The binder covers a surface made largely of loops on the signal recognition particle 19 kDa protein of Ignisphaera. One loop presents a patch of aromatic and aliphatic side chains, and a nearby helix adds a tyrosine beside several basic residues.

Target sequence: MSKEVREREYVVWPQYFDCDLSRKYGRKVSRELCVSKPSIKEIELACLELGFECRVNDSKLYPRSWFVTRGCVYIRCNTSKSSLLKLLAKKLQEIRQKRGAK

Starting minibinder, 93 residues: QTAEELEDLLAEFIREYFRLVKARDYQGIMELFAKDAKRIVGDENLRRLAMEVVDEEPDEDPDEEDEEPLFAAQAEPFLKKVVKFVKKKLKQQ

Here is the predicted structure of the unmutated complex.
């Protein structure tokens, strides 16, 4: 019986997608893929729309930029973290376009 | 906020800081900074002082598991900046 590929749980901080932050403070996607001041609620919505299992911790602090915002999302997936972040970034931009269209 | 109140707030902040350091509770220290230091120095000063102690980073995006040691390096310098800020404010009165 072949060994199954295991899902991993990644910690995803809102700072990863924040176009107002430099990479020094935690941004992990290019500025063309980011949004301003993303929230953990938006990241949770992005997870749901992408079909990922996730859970929110609304109080944990990110060491690189604890002074910016709090909270993180734990996301289970079987892809690489970099692939996950790109998917989330694009979904967050789509969510923002829907809010802006209203 | 009187000078006496500010001194009392700083003393409590320092006591709690060292308790958390002894416990190696880095999330607790970040919480103390995000909440109680903010009350002492104000939101804009908090951000400015915090940014002064964050190390310049290479281009690499390290995993978050390495992040608590990076915060540990900034914690004492940040405490010193809060103390210095308060001393300067008290001298201006």
């Amino acid at each position: 019986m072949s060994k199954e590929v295991r899902e991993r749980e990644y910690v995803v901080w809102p700072q990863y997608f924040d176009c107002d932050l430099s990479r020094k403070y935690g941004r992990k996607v290019s500025r063309e893929l980011c949004v301003s001041k993303p929230s953990i609620k938006e990241i949770e919505l992005a997870c749901l729309e992408l079909g990922f299992e996730c859970r929110v911790n609304d109080s944990k602090l990110y060491p690189r930029s604890w002074f910016v915002t709090r909270g993180c999302v734990y996301i289970r997936c079987n892809t690489s973290k970099s692939s996950l972040l790109k998917l989330l970034a694009k979904k967050l931009q789509e969510i923002r376009q829907k809010r802006g269209a209203k | 906020q009187t000078a006496e109140e500010l001194e009392d707030l700083l003393a409590e902040f320092i006591r709690e800081y060292f308790r958390l350091v002894k416990a190696r509770d880095y999330q607790g220290i970040m919480e103390l900074f995000a909440k109680d230091a903010k009350r002492i120095v104000g939101d804009e000063n908090l951000r400015r002082l915090a940014m002064e102690v964050v190390d310049e980073e290479p281009d690499e995006d390290p995993d978050e598991e390495d992040e608590e040691p990076l915060f540990a390096a900034q914690a004492e310098p940040f405490l010193k900046k809060v103390v210095k800020f308060v001393k300067k404010k008290l001298k201006q009165q």

At the start, binder helices 2, 3 and 4 gather around target W66. Helix 3 also reaches target K24, Y25 and F67, and the long loop after it meets target R23, K28 and R64. All structures here are modeled, so every effect on binding is a prediction rather than a measurement.

Each candidate is compared with the baseline, the best design so far. Residues belong to the binder unless labeled as the target's.

## Candidate 1: A50V, E56D

In helix 3, A50 rests against target W66 and F67, while E56 grazes target K24. Swapping both is computed to be unfavorable. The binder cannot be placed reliably, so its new contacts are unknown. Branched valine may be too bulky beside the two rings.

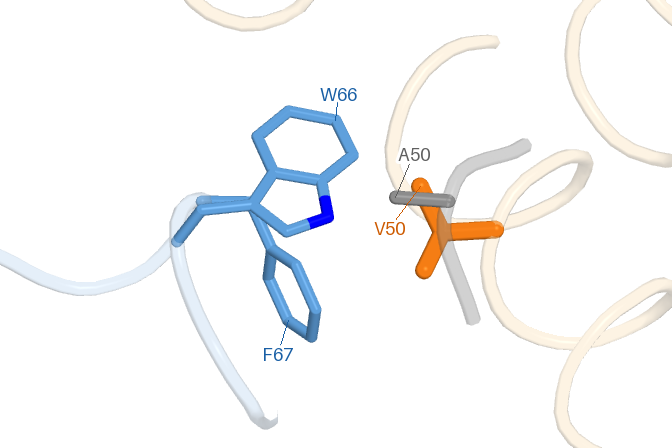
A50V beside target W66 and F67, with the old side chain in gray, the new one in orange and target residues in blue. Throughout, dashed lines are the polar contacts of just the one model drawn; some don't hold up in repeat predictions, and the text doesn't count them.

## Candidate 2: M51R, D63S

M51 in helix 3 lies against target Y25 and F67, and loop residue D63 only brushes target K81. The pair is computed to be favorable and becomes the baseline. R51 keeps both aromatic contacts, while S63 has no lasting partner. Nearby, V54 gains contact with target F67, D55 hydrogen bonds to target Y25, and the E57 backbone bonds to target K24. Arginine may suit this edge because it can lie along rings while its charged tip stays solvated.

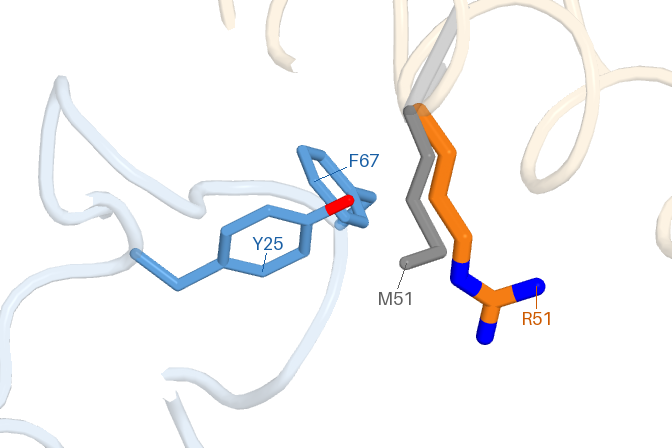
M51R with target Y25 and F67.

## Candidate 3: D55Q, P62D

D55 in helix 3 hydrogen bonds to target Y25 and, through its backbone, to target K24. Loop residue P62 leans on target R64. These swaps are computed to be strongly unfavorable, leaving no dependable binding mode. Longer glutamine could misalign the tyrosine bond, and losing proline could loosen the loop.

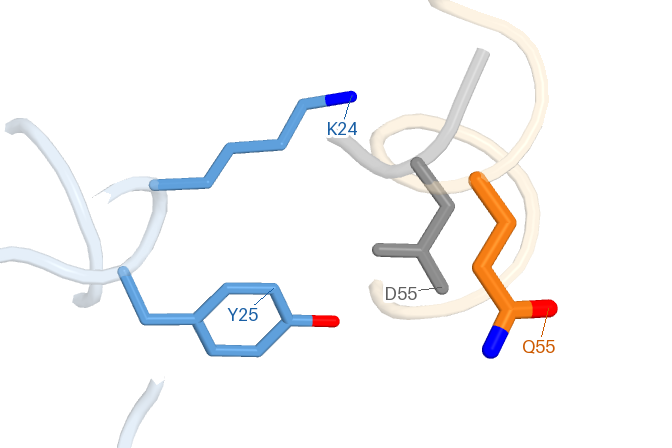
D55Q laid onto the baseline pose, with target K24 and Y25.

## Candidate 4: Q27I, A50W

Q27 in helix 2 touches target K60 and L61 and hydrogen bonds to the latter's backbone. A50 faces target W66 and F67. The computed effect is very unfavorable, and the binder's position becomes uncertain. Isoleucine cannot supply a side-chain hydrogen bond, and tryptophan probably crowds the aromatic patch.

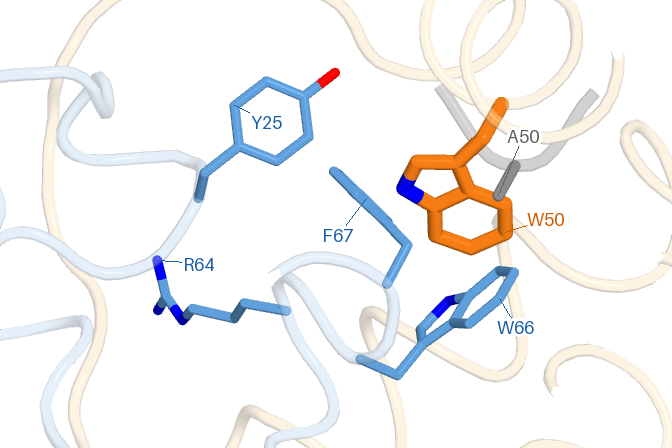
A50W among target Y25, R64, W66 and F67.

## Candidate 5: A34T, F71Y

A34 in helix 2 and F71 in the loop both contact target W66, with F71 also meeting target P63. Together the swaps are computed to be highly unfavorable. No trustworthy complex emerges. Each adds a hydroxyl near a largely nonpolar patch, where it might lack a partner.

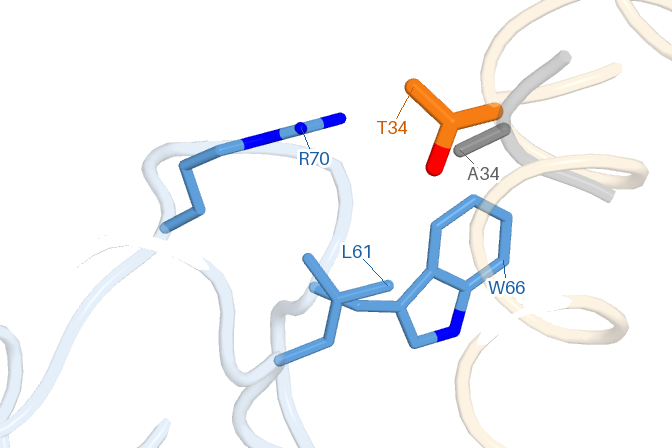
A34T near target L61, W66 and R70.

## Candidate 6: A50K, E56Q, P58W, F78Q

A50 and helix 4 residue F78 both touch target W66, while E56 and loop residue P58 skim target K24. This set is computed to be strongly unfavorable and yields no reliable placement. Lysine at 50 and glutamine at 78 plausibly spoil the nonpolar surroundings of the target tryptophan, though the four effects cannot be separated.

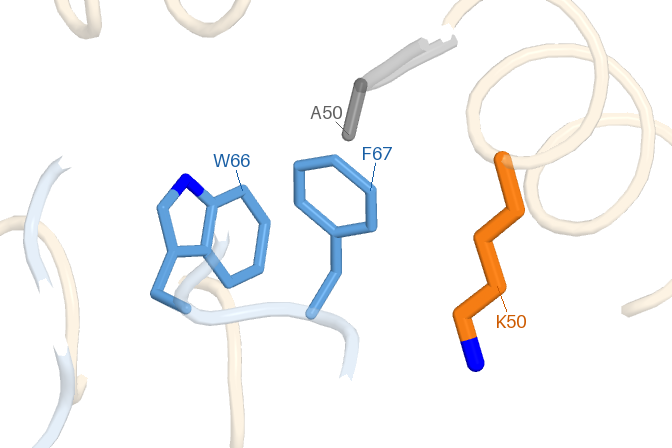
A50K overlaid on the baseline pose, beside target W66 and F67.

## Candidate 7: E56Y, F78Y

E56 has only marginal contact with target K24, whereas F78 sits against target W66. Tyrosine at both positions is computed to be very unfavorable, with the docking unresolved. Position 78 may tolerate even one added hydroxyl poorly, but Y56 could also be responsible.

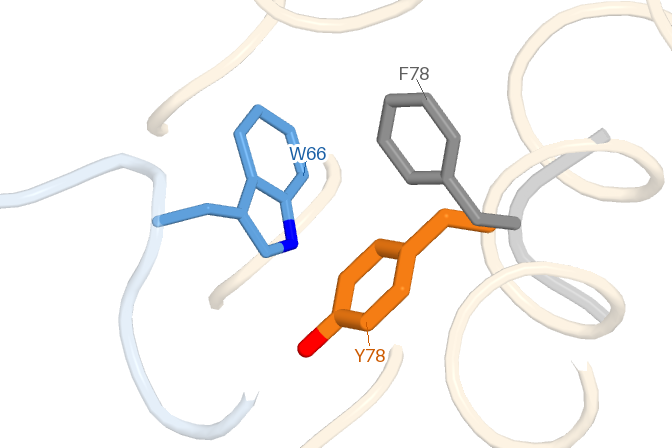
F78Y superimposed on the baseline pose, with target W66.

## Candidate 8: V54T, E67Q

V54 in helix 3 nestles among target K24, Y25 and F67. Loop residue E67 hydrogen bonds to target Y62 and forms a salt bridge with target R64. Although both swaps preserve shape, they are computed to be highly unfavorable. The new contacts are uncertain. Making a nonpolar contact polar and neutralizing a salt bridge are both plausible costs.

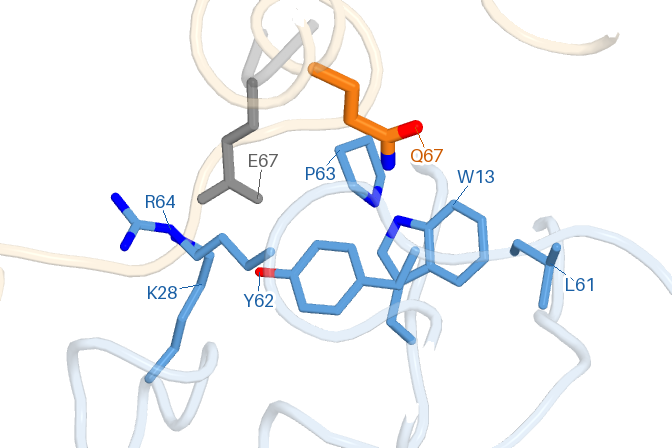
E67Q laid onto the baseline pose, with target residues including Y62, P63 and R64.

## Candidate 9: Q27Y, P58D

Q27 bonds to the backbone of target L61, and P58 lies just within reach of target K24. The result is computed to be strongly unfavorable, without a credible bound arrangement. A rigid tyrosine probably cannot reproduce the geometry of glutamine's hydrogen bond.

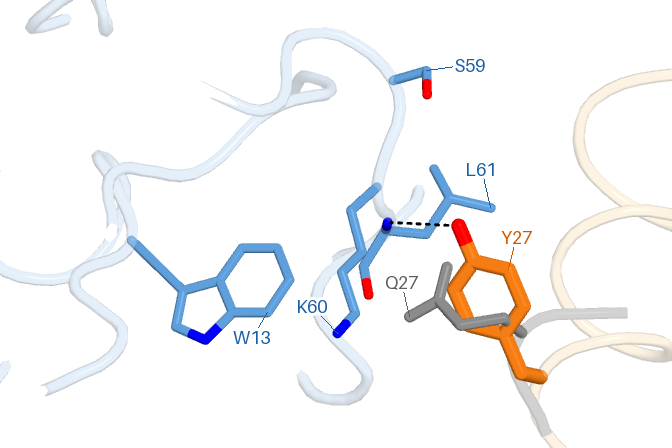
Q27Y near target W13, S59, K60 and L61.

## Candidate 10: Q27R, E56D

Q27 lies along target K60 and L61, and E56 lightly touches target K24. This combination is computed to be unfavorable. R27 loses the backbone hydrogen bond and puts a positive charge near target K60, while D56 has no stable contact. Q74 gains hydrogen bonds to target P63 and W66, which apparently do not offset the lost bond and likely repulsion.

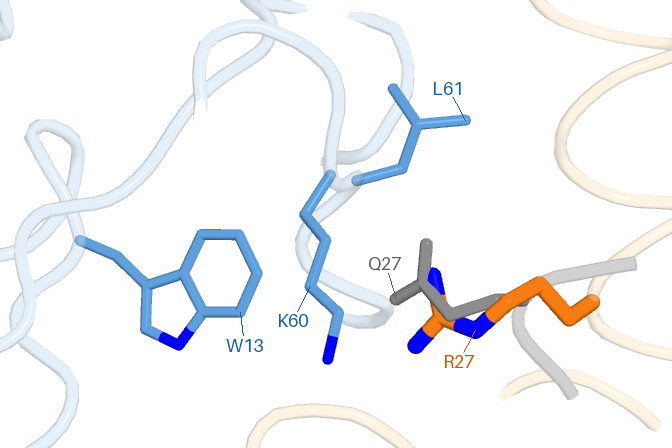
Q27R with target W13, K60 and L61.

## Candidate 11: F71H, A75F

F71 contacts target P63 and W66, while A75 in helix 4 has no regular target partner. The swaps are computed to be strongly favorable, and both enter the baseline. Neither new side chain holds a target contact. V54 also loses its backbone bond to target K24, and E67 lets go of target Y62. The contacts do not explain the gain; better packing within the binder is one possibility.

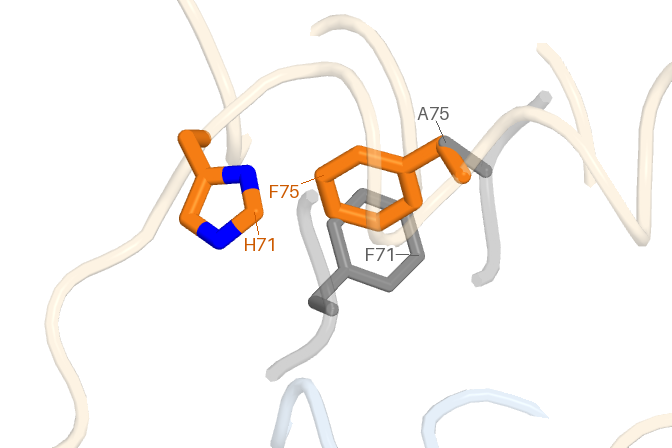
F71H and A75F, with the old binder laid onto the new pose and no target residue close enough to draw.

## Candidate 12: F33L, D55S

F33 in helix 2 presses against target W66, and D55 hydrogen bonds with target K24 and Y25. Shrinking both is computed to be very unfavorable, and the modeled complex is unreliable. Leucine may cover the tryptophan less well, and serine may fall short of the tyrosine.

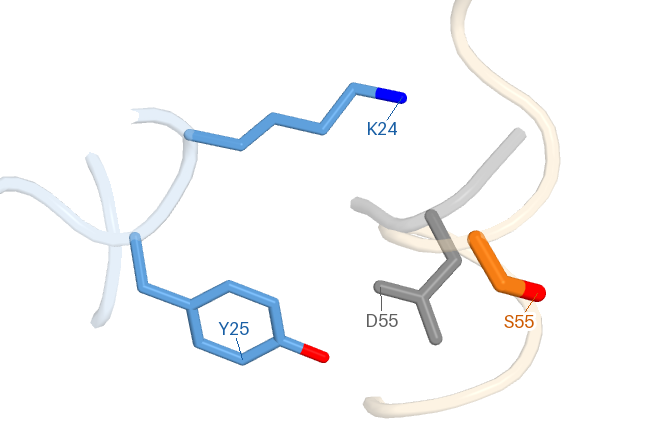
D55S overlaid on the baseline pose, with target K24 and Y25.

## Candidate 13: Q27V, R47L

Q27 and helix 3 residue R47 hydrogen bond to the backbone of target L61 and F67, respectively. Their replacement is computed to be highly unfavorable, with no clear binding position. Neither aliphatic side chain can form such a bond, so the binder probably loses anchors on both sides of the target loop.

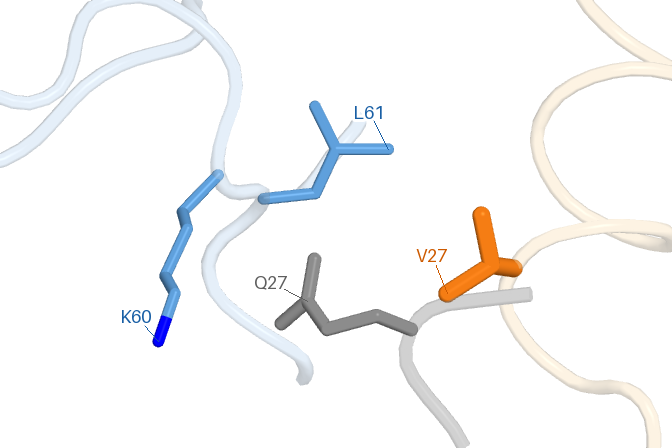
Q27V beside target K60 and L61.

## Candidate 14: R51L, D59N

R51 lies across target Y25 and F67, and loop residue D59 forms a salt bridge with target K24. The computed outcome is strongly unfavorable and leaves the interface undefined. Asparagine gives up the charge pairing, and branched leucine may fit the rings less well than flexible arginine or methionine.

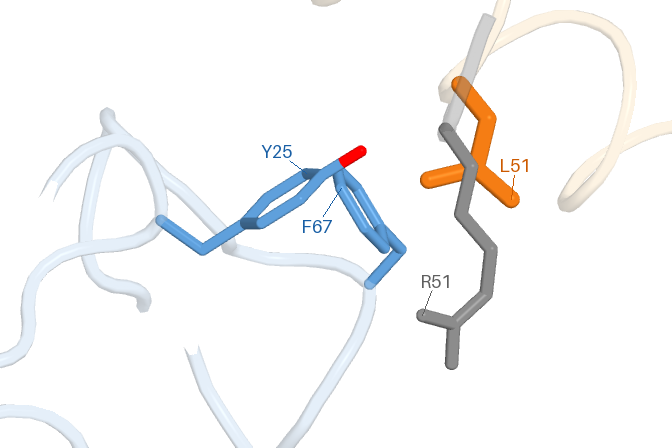
R51L with target Y25 and F67.

## Candidate 15: R47Q, E60P

R47 bonds to the backbone of target F67, while loop residue E60 makes no sustained contact. This candidate is computed to be favorable and takes over as the baseline. Q47 retains the bond and also settles against target F67. P60 meets target R23 and K24, and D66 gains a hydrogen bond to target Y62. Added packing and a stiffer loop may both contribute.

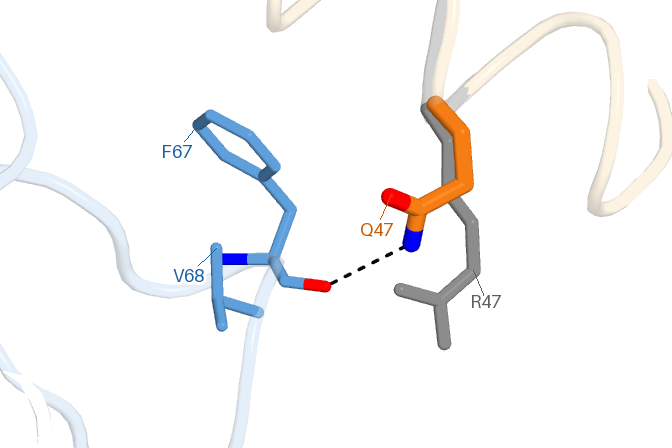
R47Q next to target F67 and V68.

## Candidate 16: V54D, D59F

V54 contacts target K24, Y25 and F67, and D59 pairs with the same lysine. The two swaps are computed to be very unfavorable. D54 takes over the salt bridge but leaves target F67, and the F59 backbone bonds to target R64. D55 also pairs with target K24 but stops resting on target Y25, and D55 and E57 lose their backbone bonds to that lysine. Extra salt bridges seem a poor trade for this packing.

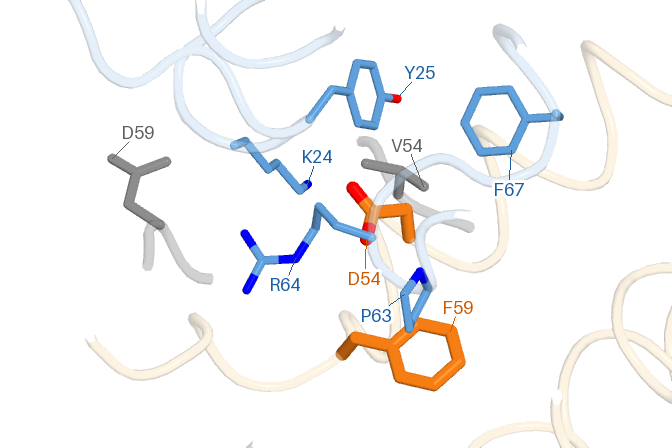
V54D and D59F with target K24, Y25, P63, R64 and F67.

## Candidate 17: A34N, L46M

A34 now only skims target L61, W66 and R70, while L46 in helix 3 rests on target W66. The pair is computed to be about neutral, so the baseline stays. Both N34 and M46 contact the tryptophan, suggesting some room for alternative side chains here.

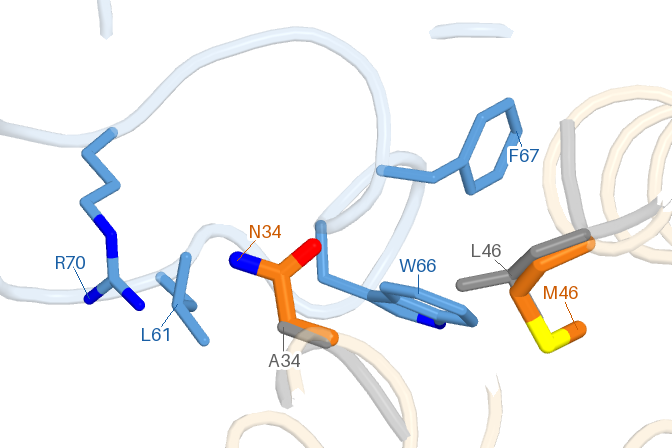
A34N and L46M with target L61, W66, F67 and R70.

## Candidate 18: Q27L, P60A

Q27 touches target K60 and bonds to the backbone of target L61, and P60 lies against target R23 and K24. Changing them is computed to be strongly unfavorable, and the binder's placement is doubtful. Leucine lacks the bonding amide, and alanine may leave the loop more mobile.

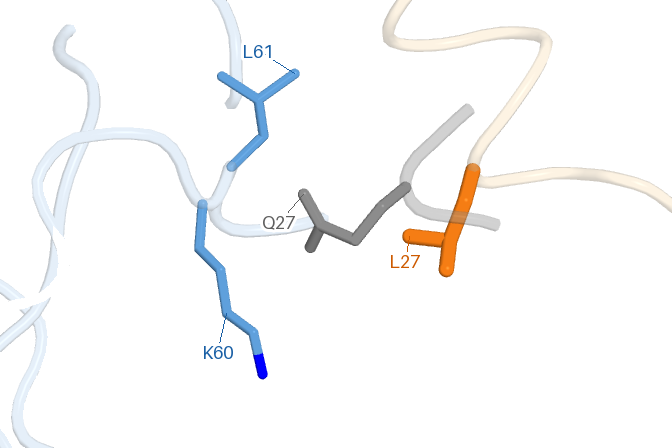
Q27L beside target K60 and L61.

## Candidate 19: A11D, E31Q, A50G, E57L

A11 in helix 1 has no persistent target contact. E31 in helix 2 touches target L61 and pairs with target R70, A50 meets target W66 and F67, and the backbone of loop residue E57 bonds to target K24. The set is computed to be favorable and is carried forward.

Q31 trades the salt bridge for a hydrogen bond to the backbone of target S59. L57 keeps its backbone bond and adds contact with target R64, while D11 stays off the interface. G50 only grazes target F67, and A34 now rests on target W66. The new contacts and reduced bulk may improve the fit, but no single swap can be credited.

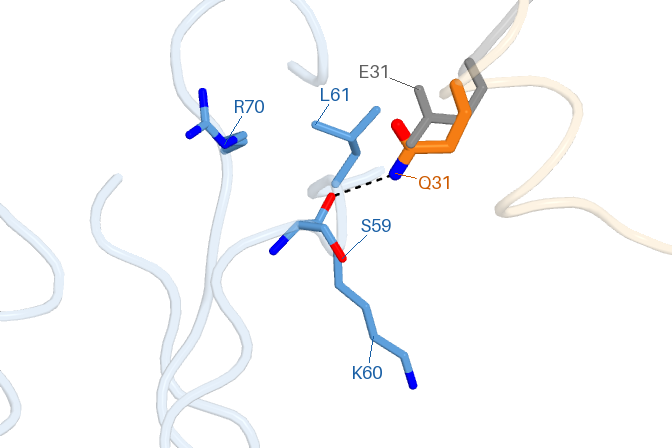
E31Q with target S59, K60, L61 and R70.

## The resulting design

Candidate 19 is the best overall, carrying A11D, E31Q, R47Q, A50G, M51R, E57L, E60P, D63S, F71H and A75F. It is computed to be far more favorable than the start, and its interface is predicted with confidence.

Final sequence: QTAEELEDLLDEFIREYFRLVKARDYQGIMQLFAKDAKRIVGDENLQRLGREVVDELPDPDPSEEDEEPLHAAQFEPFLKKVVKFVKKKLKQQ

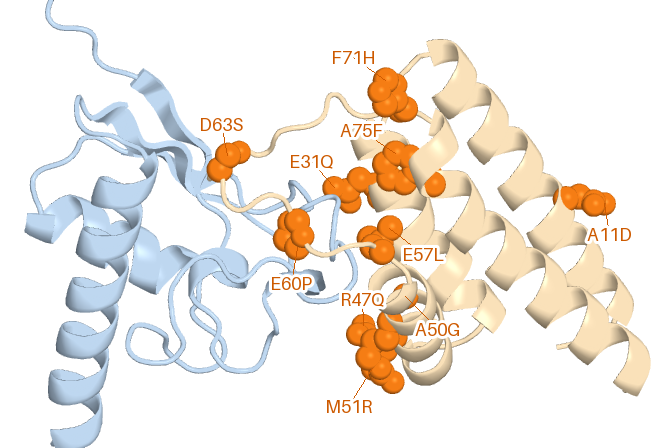
The final complex, with the target in pale blue, the binder in pale orange and side chains that differ from the start as orange spheres.

## What the target wants

The predictions favor a nonpolar cradle for target W66, built from M30, F33, A34, L46 and F78, with a very small residue at 50. Target Y25 and F67 suit nonpolar V54 and a long side chain such as R51, with D55 bonding to the tyrosine. Glutamines at 27, 31 and 47 hydrogen bond to the target loop's backbone. At the basic edge, D59 supplies a negative charge for target K24, while L57 and P60 lie against target arginines. H71 and F75 are favored as a pair despite lacking steady target contacts.

Because the swaps always come in groups, lessons about single positions remain inferences. The predictions argue against replacing Q27, enlarging position 50, adding polarity at 54 or 78, or removing the aspartates at 55 and 59.